Editing a minibinder against Immunity protein 10

The target was Immunity protein 10 from Micromonospora, possibly a single domain of it. Its site spanned several strands and the neighboring loops and helices, mixing acidic side chains with nonpolar patches.

Target: MRFTARDAGVEENEEDDFLDVWMAEGGDPSGIGFSFQCALHEVDQDEVDMGLDSYCVATQNGATVYGPVRAAEFDENVLILTFAPDDADLLRTSERVEIVLAVGADQLAAIKHALRRVLSWGRSSSVPSFTGF

Starting binder, 71 residues: MSVKRAIAELSILLAEGAADPDAIDDEAIEEAQELMAVLGPKGIEYMLRRVRRFNFPEDSREIAEILSEAQ

All structures and binding effects here were computed, and none was measured. Each trial edited the incumbent, the best design so far, and was compared with it. Edited residues belong to the binder and their contact partners to the target.

1. I7Q and I12E changed two first-helix isoleucines: Ile7 lay against Thr64 and Tyr66, Ile12 against Ala63 and Arg92. Predicted affinity fell. Gln7 hydrogen-bonded to the Met50 backbone and Glu12 formed a salt bridge with Arg92, but these polar gains may not have repaid the cost of shedding water.

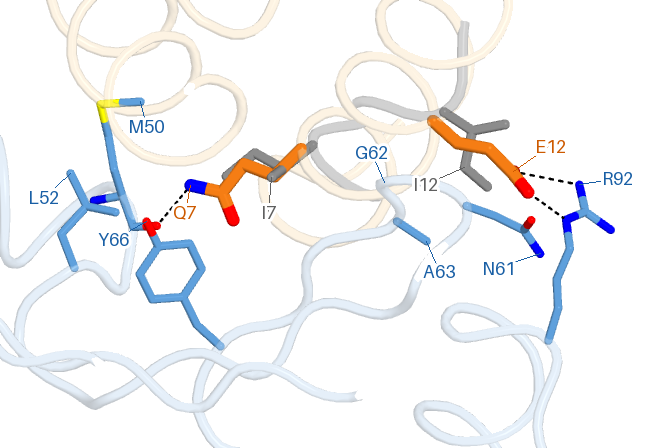
I7Q and I12E near target Met50, Tyr66 and Arg92, with old side chains gray, new ones orange and target residues blue. Here and below, any dashes link polar atoms that lie close in one sampled model; a bond that most other predictions lack is treated as absent in the text.

2. A8S altered a helix residue touching Leu90, and F54N a loop ring resting on Gly33, Phe34, Ser35, Thr59 and Gln60. The pair was predicted to be damaging. Ser8 hydrogen-bonded to the target backbone, but the binder shifted and Asn54 kept only a backbone bond to Gln37. Losing the ring's broad contact probably contributed.

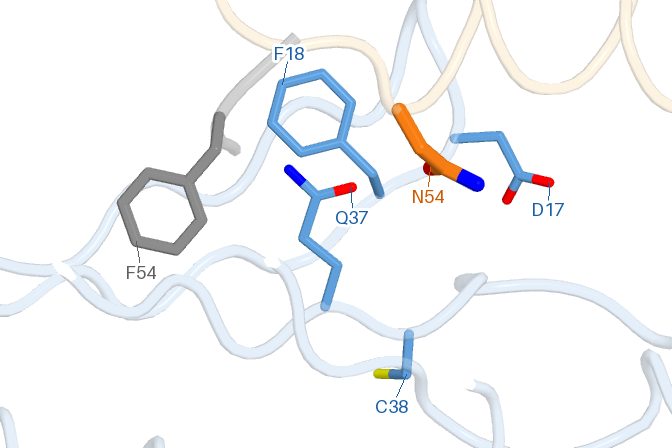
F54N near target Phe18 and Gln37, with the old binder overlaid on the new pose.

3. R5Q and V51E replaced Arg5, against Leu90, and loop residue Val51, against Thr64. Predicted affinity dropped. Gln5 still met Leu90, while Glu51 only grazed Thor64's side of the site. Both edits made the binder more negative, a plausible liability against an acidic surface.

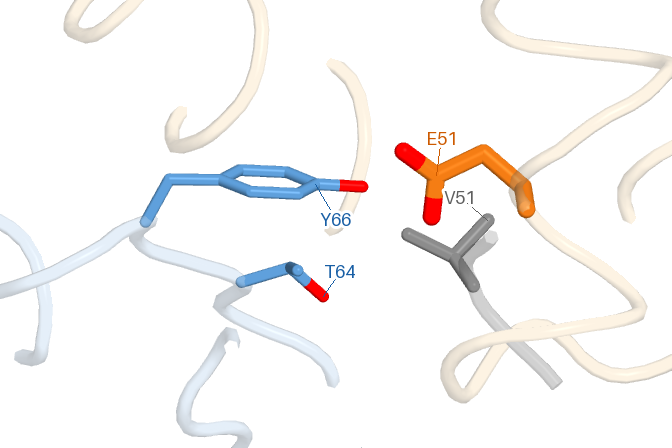
V51E near target Thr64 and Tyr66, with the old binder overlaid.

4. L39F changed a second-helix residue brushing Met50, and R53M a loop arginine that paired with Glu11 and Asp20 and leaned on Trp22 and Ser35. Predicted affinity fell sharply. Phe39 remained peripheral, Met53 made only glancing contacts, and the binder moved. Neutral methionine could not replace the salt bridges, the likeliest cause.

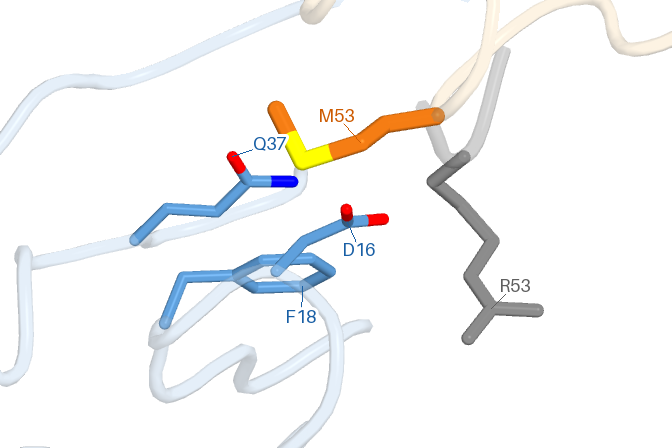
R53M near target Asp16, Phe18 and Gln37, with the old binder overlaid.

5. E9R and E16N replaced first-helix glutamates, Glu9 skimming Arg92 and Glu16 lacking a lasting partner. Predicted affinity rose, making this the incumbent. Neither new residue held a contact, though binder Arg50 gained a salt bridge with Asp17. A more positive binder may simply have suited the acidic target.

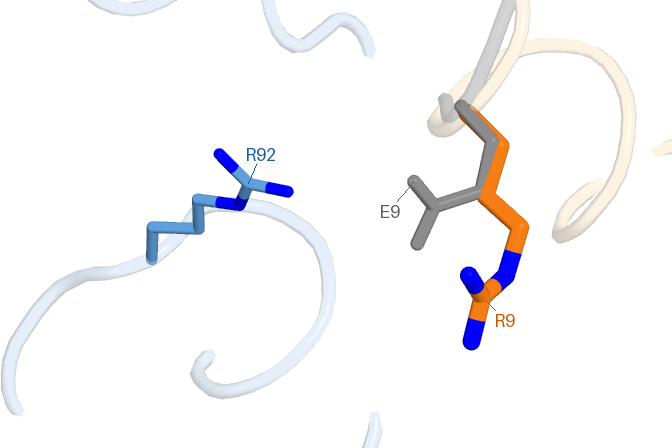
E9R near target Arg92.

6. R5Y and A8V changed two residues touching Leu90, with Ala8 now also bonding backbone to backbone with Thr64. The combination was predicted to be severely damaging. Tyr5 hardly reached Leu90, and Val8 retained that contact but lost the bond. Binder Lys4 also let go of Val65 and Tyr66, suggesting that added bulk displaced the helix.

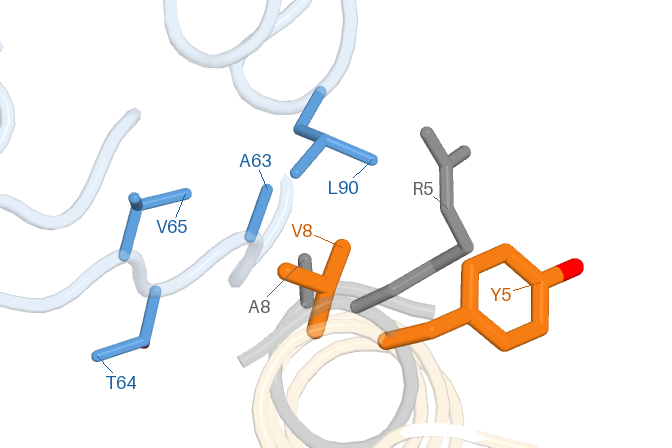
R5Y and A8V near target Thr64, Val65 and Leu90.

7. V3P and A8S replaced first-helix Val3, against Met50, and Ala8, against Leu90 and the Thr64 backbone. Predicted affinity fell steeply. Pro3 only brushed Met50, Ser8 bonded to the Leu90 backbone, and binder Ser11 lost its bonds to Gly62 and Thr64. Either edit could have unseated the helix.

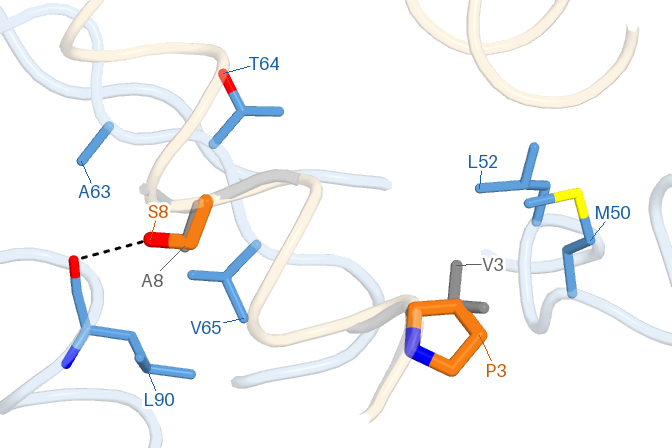
V3P and A8S near target Met50, Thr64 and Leu90.

8. Y46K changed a third-helix tyrosine that hydrogen-bonded to Asp44 and touched Asp46, Glu47, Met50 and Leu52, while R52H changed a loop residue against Phe18. Together they were predicted to be advantageous, and both were kept. Lys46 formed a salt bridge with Asp44 and still lay along Glu47 and Met50, while His52 grazed Gln37. Lysine plausibly fitted this acidic patch better, though its effect was not isolated.

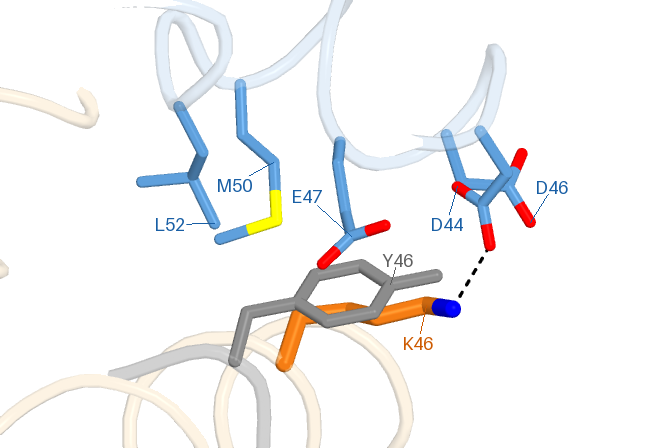
Y46K near target Asp44, Glu47 and Met50.

9. S11T and A19R edited the first helix, where Ser11 hydrogen-bonded to the Gly62 and Thr64 backbones and Ala19 had no regular partner. Predicted affinity declined. Thr11 preserved the bonds and Arg19 reached the Gln60 backbone, so the contacts left the decline unexplained.

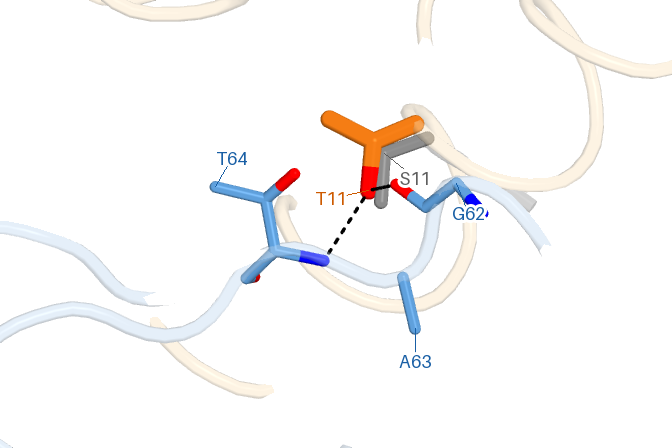
S11T near target Gly62, Ala63 and Thr64.

10. R9V replaced an arginine close to the like-charged Arg92, and K46R the lysine paired with Asp44. A large fall in predicted affinity followed. Neither new residue engaged the target. Arginine kept the charge at position 46 but not the salt bridge, so side-chain shape may have mattered too.

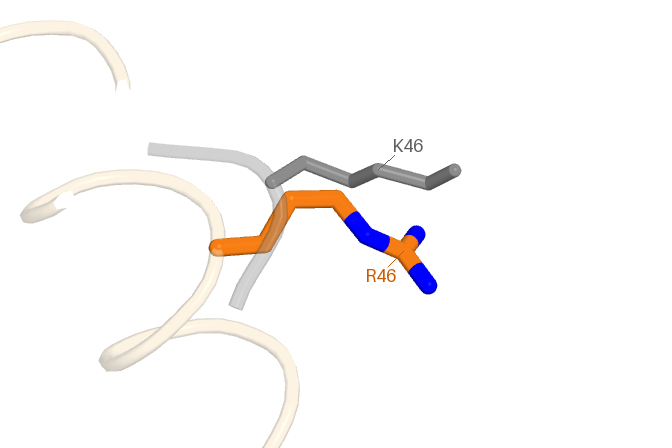
K46R with the old binder overlaid and no target residue close enough to draw.

11. A8G removed the methyl against Leu90, and F54L replaced the ring spanning Gly33 to Ser35 and Ala58 to Gln60. This was predicted to be damaging. Both replacements made only faint contacts, and binder Arg53 left Trp22 and Ser35. Leucine, though hydrophobic, apparently could not stand in for a flat ring, and glycine may have loosened the helix.

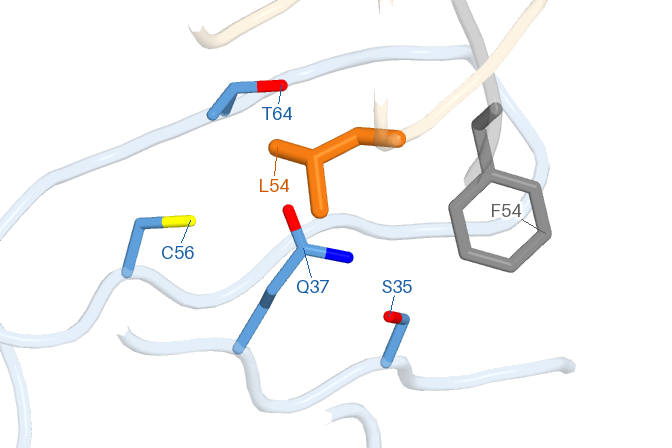
F54L near target Ser35 and Gln37, with the old binder overlaid.

12. A8R and A15D replaced first-helix alanines, one against Leu90, the other skirting Asn61 and Gly62. Predicted affinity plunged. No binding arrangement could be modelled reliably, so crowding by Arg8 was only a guess.

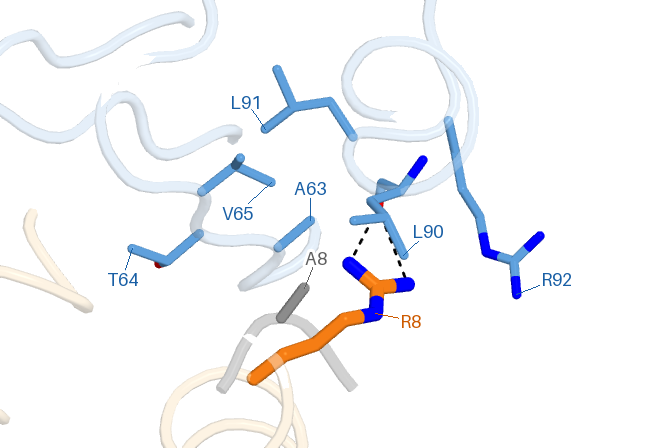
A8R near target Thr64, Leu90 and Arg92.

13. R50E reversed a third-helix charge then paired with Glu47, and N55Q lengthened a loop residue bonded to the Gly62 backbone. The edits were predicted to be strongly damaging. Glu50 hydrogen-bonded to Tyr66, Gln55 disengaged, and binder Lys46 traded Asp44 for Glu47. Placing an acid among acids probably hurt, as might losing the backbone bond.

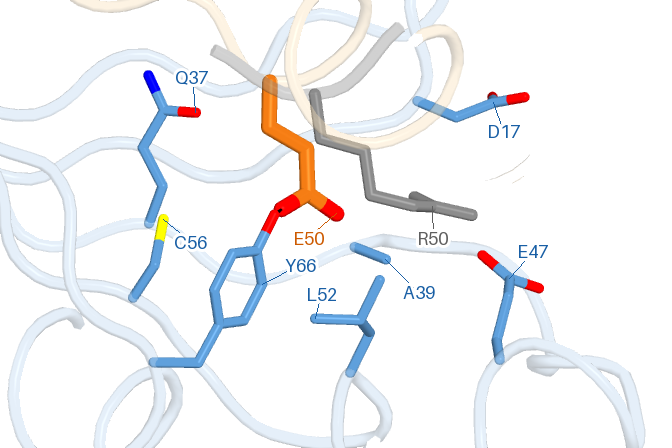
R50E near target Asp17, Glu47 and Tyr66.

14. S11G removed the hydroxyl bonded to Gly62 and Thr64, and F54N the ring lying across the strands around Ser35 and Thr59. Predicted affinity fell heavily. Both new residues merely skimmed the target, and binder Arg53 lost its salt bridges, hinting that the ring helped position its neighbor.

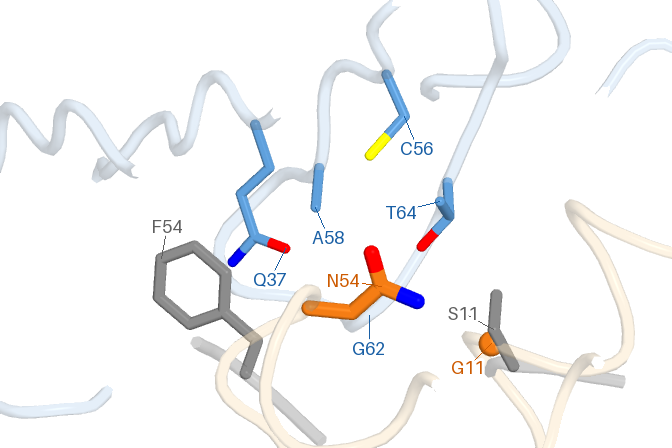
S11G and F54N near target Gln37, Gly62 and Thr64, with the old binder overlaid.

15. V51L and Q71N changed a loop valine and the C-terminal glutamine, neither then in sustained contact. Predicted affinity rose, and this became the incumbent. Leu51 brushed Thr64 and Asn71 stayed free, while binder Arg50 bonded to the Asp17 backbone and binder His52 settled against Gln37. Leucine may have helped indirectly by seating the loop.

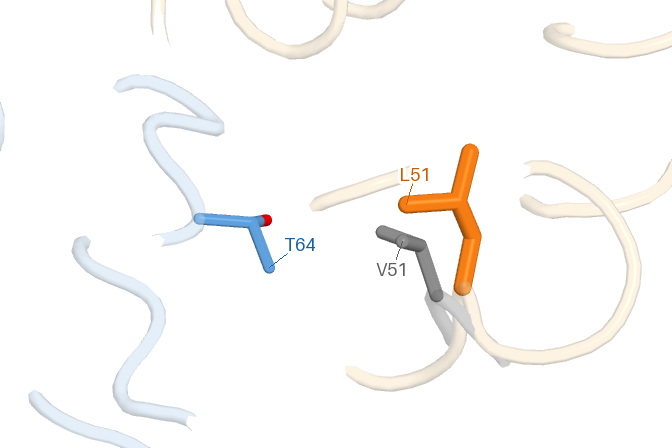
V51L near target Thr64.

16. S11T and I12E altered Ser11, bonded to Gly62 and Thr64, and Ile12, against Ala63 and Arg92. Predicted affinity dropped sharply. Glu12 again paired with Arg92, but Thr11 lost the Gly62 bond and binder Arg53 lost Asp20 and Trp22. The new salt bridge apparently could not offset those losses.

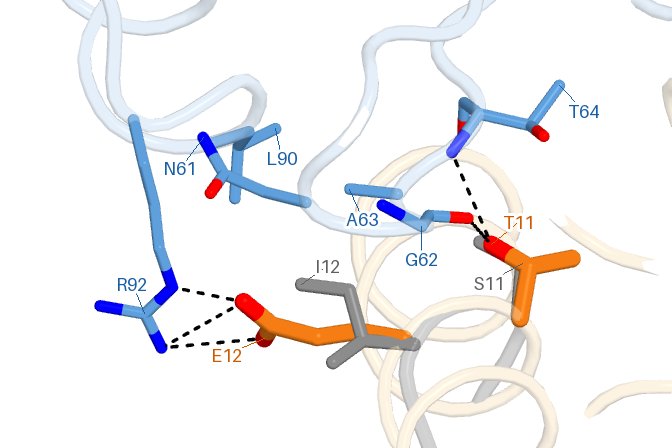
S11T and I12E near target Gly62, Thr64 and Arg92.

The best design came from trial 15 and carried E9R, E16N, Y46K, V51L, R52H and Q71N. Its predicted affinity was far above the start's, and its interface was modelled with confidence.

Final binder: MSVKRAIARLSILLANGAADPDAIDDEAIEEAQELMAVLGPKGIEKMLRRLHRFNFPEDSREIAEILSEAN

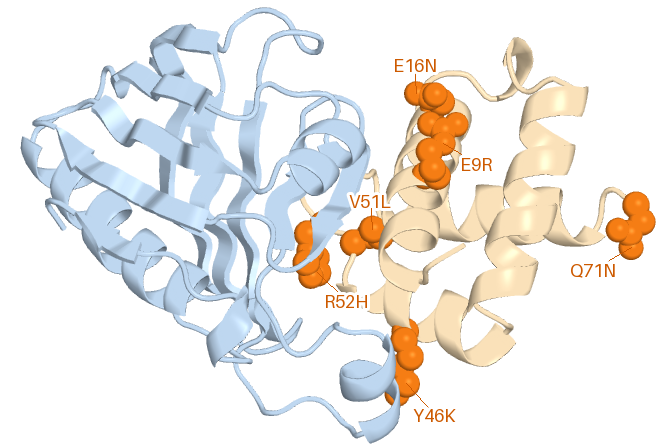
The final complex, target pale blue and binder pale orange, with changed side chains as orange spheres.

Since edits always came in pairs, preferences at single positions remain inferences. On the binder's first helix, the predictions favor small Ala8 against Leu90, Ser11 bonding to the Gly62 and Thr64 backbones, and nonpolar Val3 and Ile12 against Met50 and Ala63. They also favor cations facing target acids: Lys4 at Asp87, Lys42 at Asp46, Lys46 at Asp44, Arg50 at Asp17 and Glu47, and Arg53 at Glu11 and Asp20. In the loop, they favor aromatic Phe54 across the strands and Asn55 bonding to Gly62 and Thr64. They argue against adding acidic residues, resizing positions 8 and 11, giving up the ring at 54, or treating lysine and arginine as interchangeable at 46.